# Side-chain swaps in a nanobody against a Brevibacterium Doc toxin

A protein surface that mixes hydrophobic and charged groups poses two problems at once: a binder must cover the nonpolar side chains closely, and it must offer partners to the polar groups that it takes out of water. The target here, a death-on-curing (Doc) family toxin from a type II toxin-antitoxin system of Brevibacterium, presented such a surface. Its helices displayed Ile14, Leu76, Ile79, Val80 and Leu84 alongside polar Ser17 and Gln83 and charged Arg13, Glu18 and Arg72, with a loop from Ser88 to Gln93 extending the site.

Target sequence: MTIVYLGVEDVIRIHDSEERSGVRDRGILESAVEAPKGGFGGQEYYESLIEKAAALMRGLAQGHPFVDGNKRCAWLSAIVFLQLNDVSIVADQKIAAEFVEITVVKNRGSIAEIAGFLNRHQVLS

Starting nanobody (VHH) sequence: EVQLVESGGGLVQAGGSLRLSCVASGIEKLGPFMAWYRQPPGNERDWVATILGDVPFYADSVKGRFTVSRDNAKNTLYLQMNSLEPEDTATYYCWDEDRNIWGQGTLVTVSS

Structure prediction before any mutation:
Amino acid sequence: MTIVYLGVEDVIRIHDSEERSGVRDRGILESAVEAPKGGFGGQEYYESLIEKAAALMRGLAQGHPFVDGNKRCAWLSAIVFLQLNDVSIVADQKIAAEFVEITVVKNRGSIAEIAGFLNRHQVLS
Amino acid sequence: EVQLVESGGGLVQAGGSLRLSCVASGIEKLGPFMAWYRQPPGNERDWVATILGDVPFYADSVKGRFTVSRDNAKNTLYLQMNSLEPEDTATYYCWDEDRNIWGQGTLVTVSS
């Protein structure tokens, strides 16, 4: 089974669908996009799809690679990544936005916290 | 009070085509993140396609056969389904991510 990853251009298109403020730091953006594949010694840090989505969300939300719209882009990118890999997440938009703003960004949320949130809102296929 | 209403479902032979529509009732506009899901008889709901603004994404099982689009002037989301197979038989739902609301569904039956 091959995991379908988002590229930098995919994330930019997702961001631009709602926000036209542009990229603030390309290097941060590239690092966030590659985070789901991260690893050491030939082993990946994030083995599950949910953990990979959490890594992507955290990198975009905390890294702040765009001038504006980073939190929304982080959420949407994680959701699209999961959809491409047959995992559906359904959450109230206000609840999702508050989670990213408070837990992920303000409180420096861990992968475990983000993955837990995504798991709780997963709709089985 | 916003509701999504799907239409365009029906019975079609394998190889045929259908176009589904999803409109929002009232004065509300469809959100920027809209999706189609389907629920085959006796199974769970599966993701079909997403459109973010004008940028589409598709499940592998429908890529190349289905096209999602939107007409903002008509406040309508579309799903063009070509080369239909019996495995596409399902109730199709539209979903507005911003509001987390679902339509009531439209049934598509593909006969062999």

Residues are numbered sequentially along each chain, not by an antibody scheme. Every structure was a prediction, and every outcome was inferred from those predictions rather than measured. Each trial made one swap in the working design, meaning the best design up to that point, and was compared with it.

## Trial 1: F33Y

Phe33, in the binder's CDR1, lay against the target's Leu76, Ile79 and Val80. Swapping it for tyrosine added a hydroxyl to the tip of the ring. The predicted effect was strongly negative, and Phe33 stayed. The variant could not be placed reliably on the target, so its contacts were unknown, but the longer side chain may have lacked room.

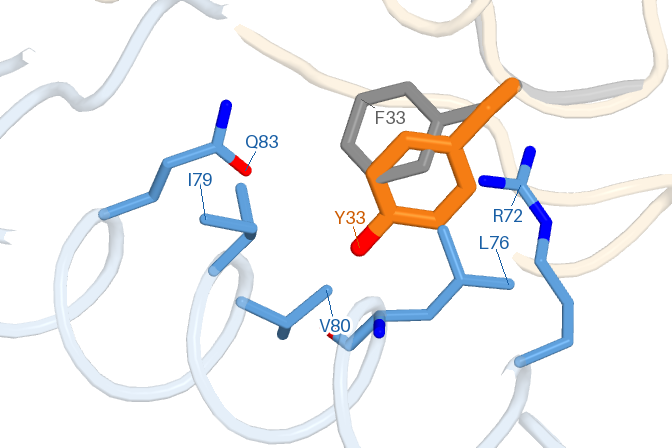
F33Y laid onto the earlier design's pose, with the old side chain in gray, the new one in orange, and target residues Arg72, Leu76, Ile79, Val80 and Gln83 in blue. Only one of the repeated predictions is pictured each time, with dashes for its possible hydrogen bonds; the text goes by what most predictions agree on, which may be fewer bonds.

## Trial 2: T50L

Leucine replaced Thr50 of CDR2, which formed a hydrogen bond with the target's Gln83. The calculation heavily disfavored this swap, and it was dropped. No trustworthy model of the complex emerged. Leucine is larger than threonine and has no hydroxyl, so crowding, loss of the hydrogen bond or both could have been responsible.

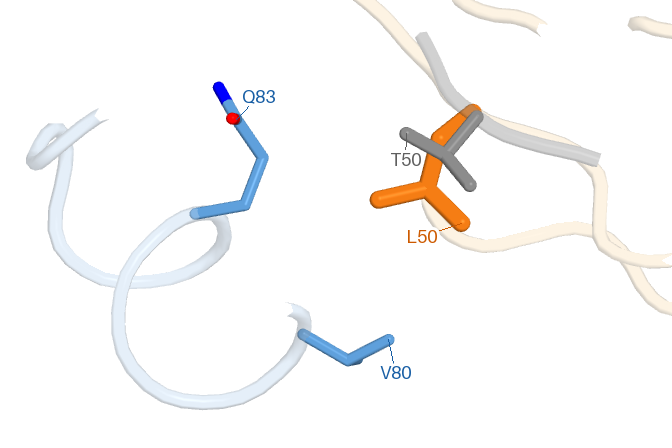
The T50L swap beside the target's Val80 and Gln83.

## Trial 3: D98K

Asp98 in CDR3 made a salt bridge with the target's Arg72 and touched Gln93, while sitting near the like charge of Glu18. A swap to lysine reversed its charge. This was predicted to improve binding, and D98K entered the working design.

Lys98 kept only the contact with the target's Gln93. Relief of the repulsion from Glu18 probably outweighed the lost salt bridge, perhaps because the binder's Glu97 also paired with Arg72.

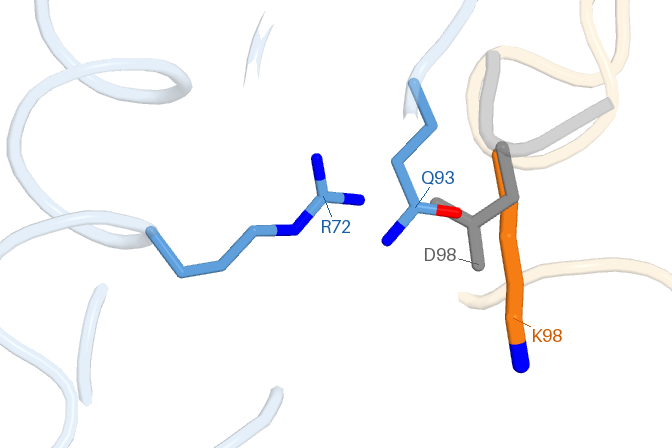
D98K shown with Arg72 and Gln93 of the target.

## Trial 4: P32N

Pro32 of CDR1, which rested against the target's Glu18, was changed to asparagine. The modelled interaction became much stronger, and the swap was carried forward with D98K.

Asn32 lay against the target's Ser17 and Glu18 and formed hydrogen bonds with both, while the binder's Leu52 lost its contact with Ser17. An amide can donate and accept hydrogen bonds, which proline's ring cannot, and this likely suited the two polar partners.

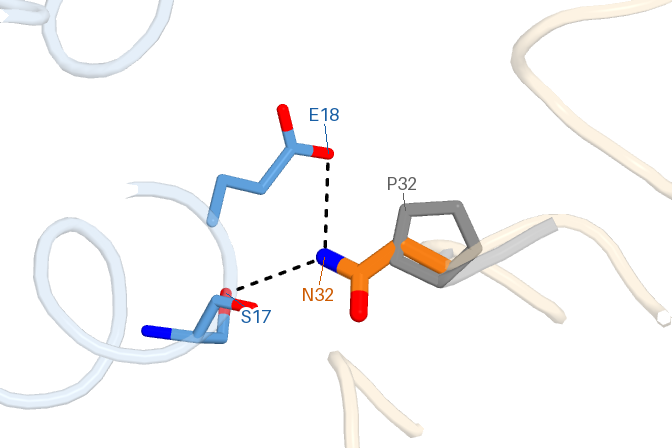
P32N next to target residues Ser17 and Glu18.

## Trial 5: N32G

Glycine then replaced the binder's Asn32, the hydrogen-bonding partner of the target's Ser17 and Glu18. Predicted binding fell sharply, so asparagine was retained. Gly32 only grazed Glu18. The missing side-chain interactions were the likely cause, and extra loop flexibility may have added to the cost.

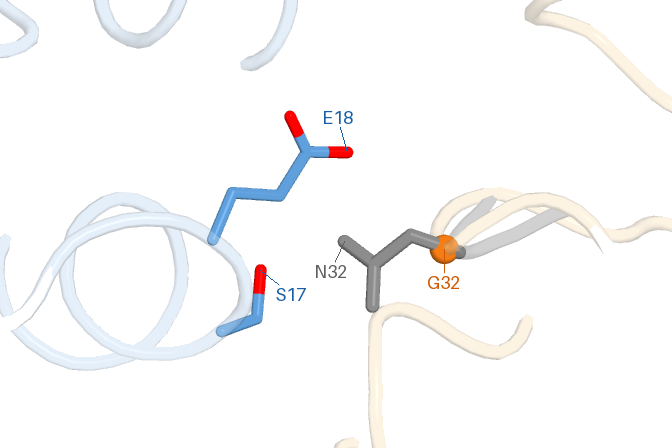
N32G with the target's Ser17 and Glu18.

## Trial 6: L52V

Leu52 in CDR2 contacted the target's Ile14 and Leu76. It was swapped for valine, which is one carbon smaller and branches closer to the backbone. The calculation favored the change, and the working design became P32N/L52V/D98K.

Val52 made only glancing contact with the target's Ile14, Ser17 and Val80. The contacts did not explain the gain, since direct packing had decreased.

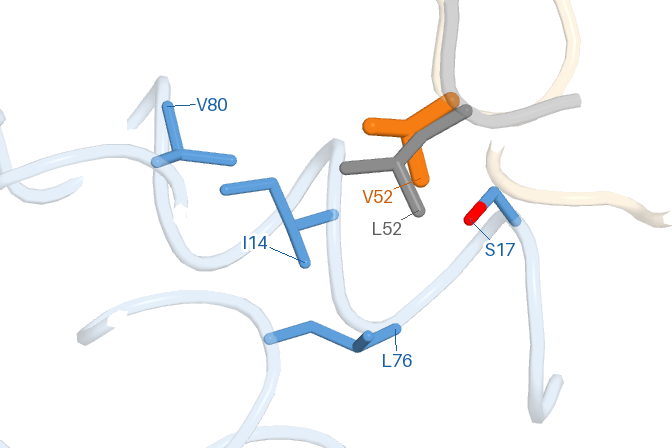
L52V among target residues Ile14, Ser17, Leu76 and Val80.

## Trial 7: F57D

The ring of Phe57 in CDR2 covered the target's Ile14, Val80 and Leu84. Aspartate in its place was predicted to impair binding severely, and the swap was discarded. The prediction gave no dependable arrangement of the two proteins. A small, charged side chain would probably leave the hydrophobic patch uncovered and be costly to remove from water.

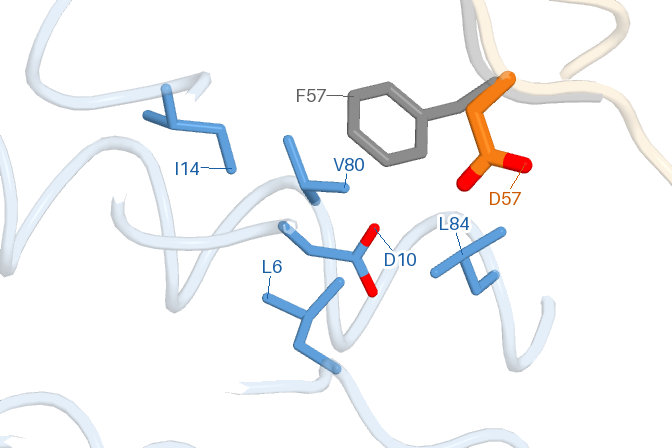
F57D laid onto the earlier design's pose, near the target's Leu6, Asp10, Ile14, Val80 and Leu84.

## Trial 8: V55M

Val55 of CDR2, which touched the target's Arg13, was exchanged for the longer methionine. The predicted effect was about neutral, and valine remained. Met55 reached the target's Asp10 as well as Arg13, but the binder's Phe57 lost contact with target Ile14, and its Lys98 with target Gln93. The gain and losses may have cancelled.

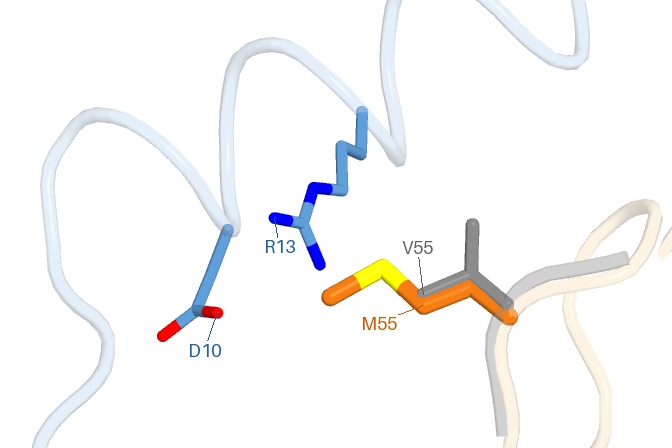
V55M beside Asp10 and Arg13 of the target.

## Trial 9: F33T

In the working design, Phe33 touched the target's Leu76, Ile79, Val80 and Gln83. Replacing it with threonine left the modelled interaction about as strong as before, and the swap was not adopted.

Thr33 touched only Leu76, but other binder residues adjusted. Asn32 traded its hydrogen bond and packing with the target's Ser17 for a bond to that residue's backbone, Lys98 gained a backbone-to-backbone hydrogen bond with target Gln93, and Asn100 reached target Val90. These adjustments may have compensated for the missing ring.

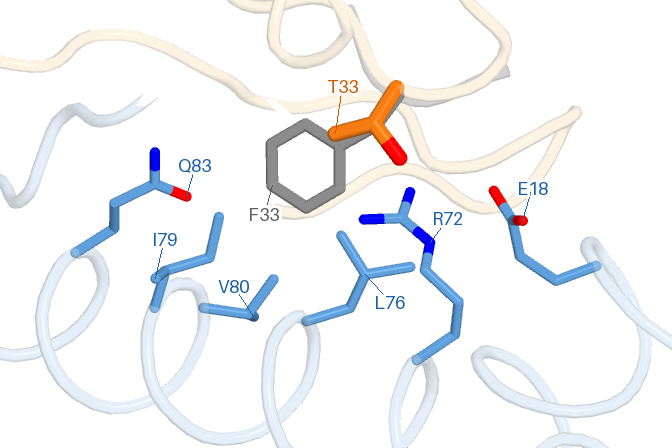
F33T with target residues including Leu76, Ile79, Val80 and Gln83.

## Trial 10: Y58H

Histidine took the place of Tyr58, a CDR2 residue that only brushed the target's Leu84. The calculation showed no clear preference, so tyrosine stayed. His58 was just as marginal a contact, suggesting that this position contributed little to the interface.

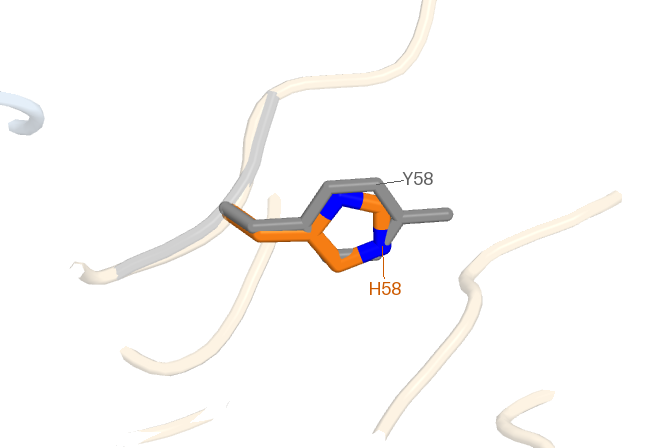
The Y58H swap, with no target residue close enough to be drawn.

## Trial 11: F57L

The binder's Phe57, lying over the target's Ile14, Val80 and Leu84, was changed to leucine. The modelled interaction got weaker, and phenylalanine was kept. Leu57 held on to Val80 alone. The penalty was smaller than with aspartate, so hydrophobic character seemed to help, but leucine apparently lacked the breadth to span the patch.

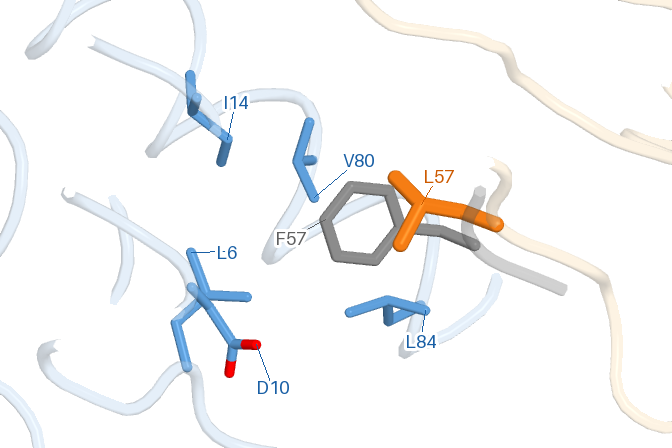
F57L near target residues Leu6, Asp10, Ile14, Val80 and Leu84.

## Trial 12: W95S

Trp95 in CDR3 leaned on Val90 in the target's loop. Its replacement by serine had a large negative predicted effect and was rejected. The variant had no reliably modelled binding position. Removing the bulky indole probably cost the packing against Val90, and it may also have deprived CDR3 of support.

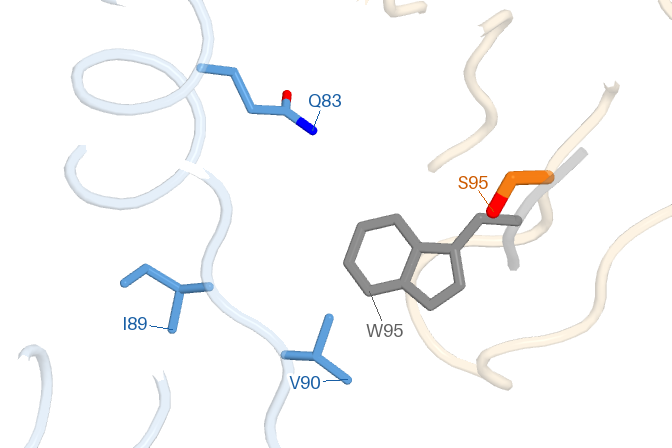
W95S shown with the target's Gln83, Ile89 and Val90.

## Trial 13: F33Y

Tyrosine was tried at binder position 33 in the P32N/L52V/D98K background, where phenylalanine contacted the target's Leu76, Ile79, Val80 and Gln83. It was strongly disfavored by the calculation, and the working design did not change.

Tyr33 kept those contacts and added a hydrogen bond to Gln83, so the contacts alone did not account for the result. Threonine had been tolerated, which argued against a simple ban on hydroxyl groups. More plausibly, a hydroxyl at the far end of a rigid ring was crowded or unfavorably buried.

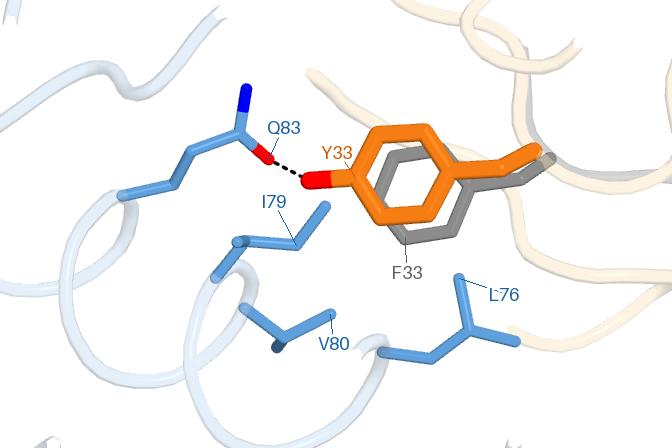
F33Y against Leu76, Ile79, Val80 and Gln83 of the target.

## Trial 14: N100L

Asn100 of CDR3, in contact with the target's Ala91, was swapped for leucine, which is similar in size but nonpolar. The modelled interaction weakened greatly, and asparagine remained.

Leu100 touched the target's Ala91 and Asp92, while the binder's Glu97 lost its hydrogen bond to target Trp75. That loss, along with the placement of a hydrocarbon beside an acidic residue, may explain the penalty.

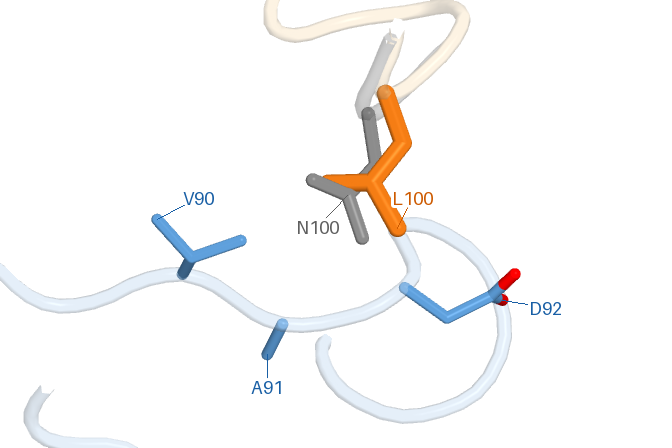
N100L beside target residues Val90, Ala91 and Asp92.

## Trial 15: Y58S

The binder's Tyr58, at the fringe of the target's Leu84, was shortened to serine. Predicted binding was essentially unchanged, and the swap was not kept. Ser58 still skimmed Leu84, and the binder's Trp47 gained a hydrogen bond to target Gln83. As with histidine, the result suggested that the target asked little of this side chain.

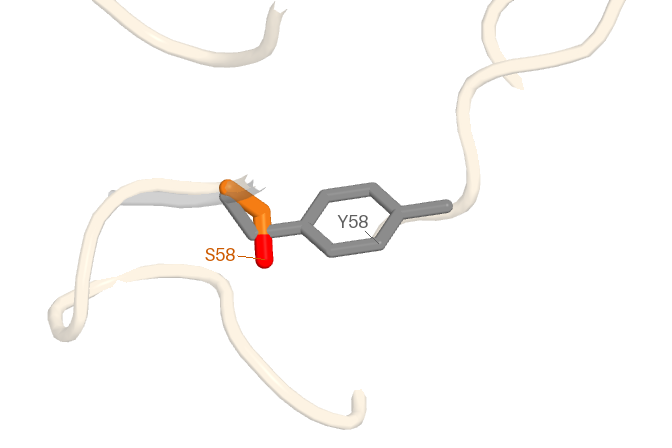
The Y58S swap, with no target residue near enough to appear.

## Trial 16: F57N

Asparagine, polar but uncharged, replaced the binder's Phe57 over the target's Ile14, Val80 and Leu84. The calculation disfavored it by a wide margin, so Phe57 stayed. Asn57 touched only Leu84, and the nanobody shifted on the target. Aspartate's charge was therefore unlikely to be the whole explanation for trial 7, because all three replacements pointed to a need for broad nonpolar coverage.

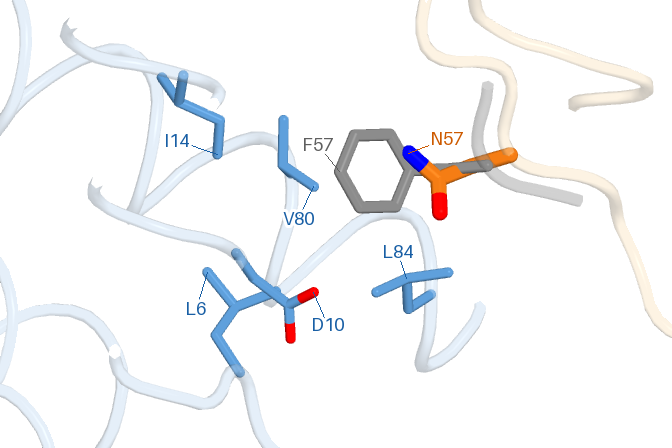
F57N with the target's Leu6, Asp10, Ile14, Val80 and Leu84.

## Trial 17: V55P

The binder's Val55, resting on the target's Arg13, was changed to proline, which restricts the backbone. The swap made little difference to predicted binding and was set aside.

Pro55 kept the contact and added a backbone hydrogen bond with Arg13. Elsewhere in the binder, Trp47 bonded to target Gln83, Phe57 reached target Leu6, and Asn32 moved its hydrogen bond with target Ser17 to that residue's backbone. As with methionine, new contacts brought no net computed gain.

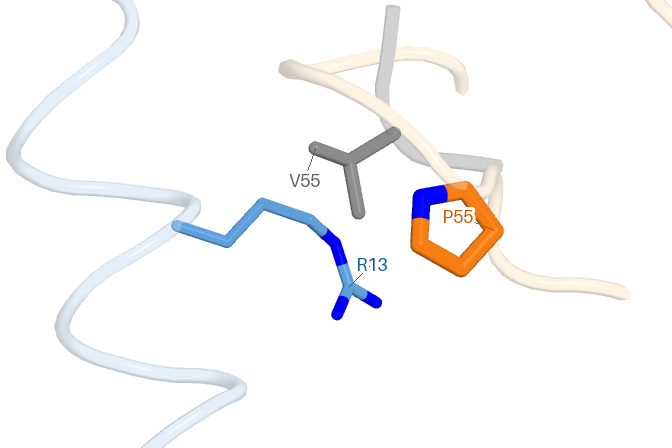
V55P next to the target's Arg13.

## Trial 18: N32P

The binder's Asn32, hydrogen-bonded to the target's Ser17 and Glu18, was returned to the original proline. The predicted effect was negative, and asparagine was retained. Pro32 touched Glu18 but made neither hydrogen bond, and the binder's Lys98 lost contact with target Gln93. The reversal supported the reading of trial 4, now with Val52 present.

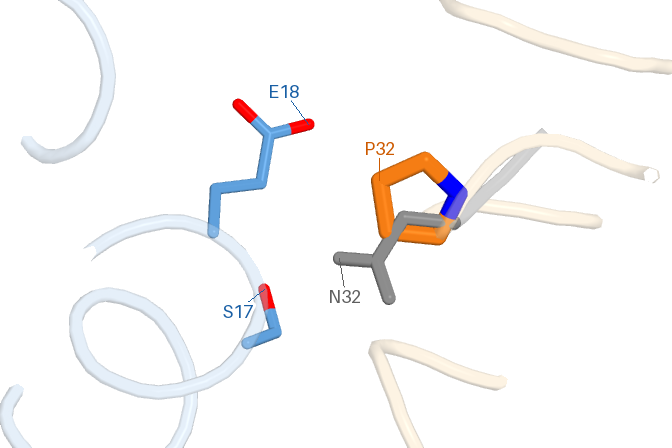
N32P beside Ser17 and Glu18 of the target.

## Trial 19: N32Y

Tyrosine replaced the binder's Asn32, putting a large aromatic group where the amide had bonded to the target's Ser17 and Glu18. This was predicted to impair binding greatly, and the swap was discarded.

Tyr32 lay against both residues without hydrogen bonding to either, and the binder's Lys98 again parted from target Gln93. Glycine, proline and tyrosine differ widely in size, yet all lacked these bonds, which made well-placed polar atoms the likeliest advantage of asparagine.

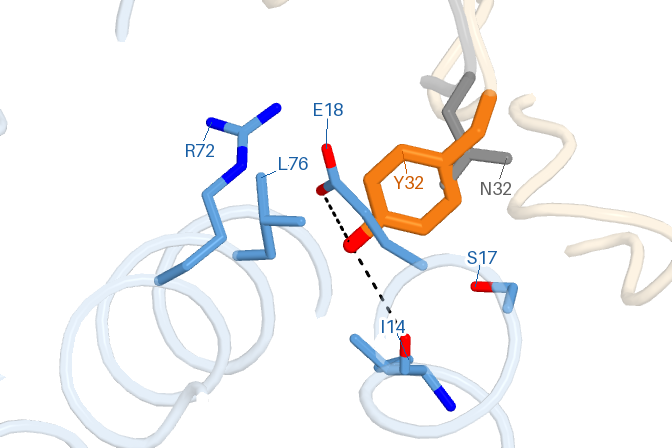
N32Y among target residues Ile14, Ser17, Glu18, Arg72 and Leu76.

## The P32N/L52V/D98K design

The best design overall carried P32N/L52V/D98K. The calculation strongly favored it over the starting nanobody, and its interface was predicted with confidence.

Final sequence: EVQLVESGGGLVQAGGSLRLSCVASGIEKLGNFMAWYRQPPGNERDWVATIVGDVPFYADSVKGRFTVSRDNAKNTLYLQMNSLEPEDTATYYCWDEKRNIWGQGTLVTVSS

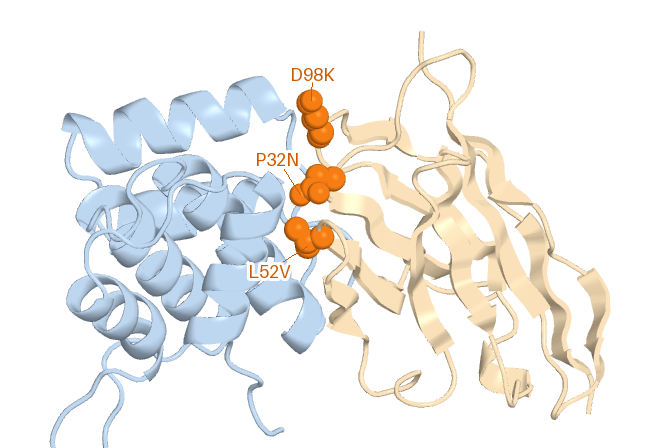
The whole final complex, with the target in pale blue, the binder in pale orange, and the side chains changed by P32N/L52V/D98K as orange spheres.

Over the target's helices, the predictions favored a broad hydrophobic side chain at binder position 57, where phenylalanine spanned Ile14, Val80 and Leu84. Binder position 33 accepted phenylalanine or threonine but not tyrosine, and valine was preferred to leucine at 52. Against the target's Val90, the binder's bulky Trp95 was strongly preferred to serine. Positions 55 and 58 tolerated the swaps tried.

At the binder's polar contacts, the predictions favored compact side chains: Asn32 bonding to the target's Ser17 and Glu18, Thr50 bonding to its Gln83, and Asn100 beside its Ala91. Lysine was preferred to aspartate at 98. The binder's Glu97 paired with target Arg72 and Trp75, and its framework residues Tyr37, Glu44 and Trp47 added contacts, although no swap tested these four.

The changes to avoid, according to the predictions, were a smaller or polar residue at binder position 57, a lengthened ring at 33, loss of bulk at 95, leucine at 50 or 100, loss of the hydrogen bonds at 32, and a negative charge at 98 near the target's Glu18.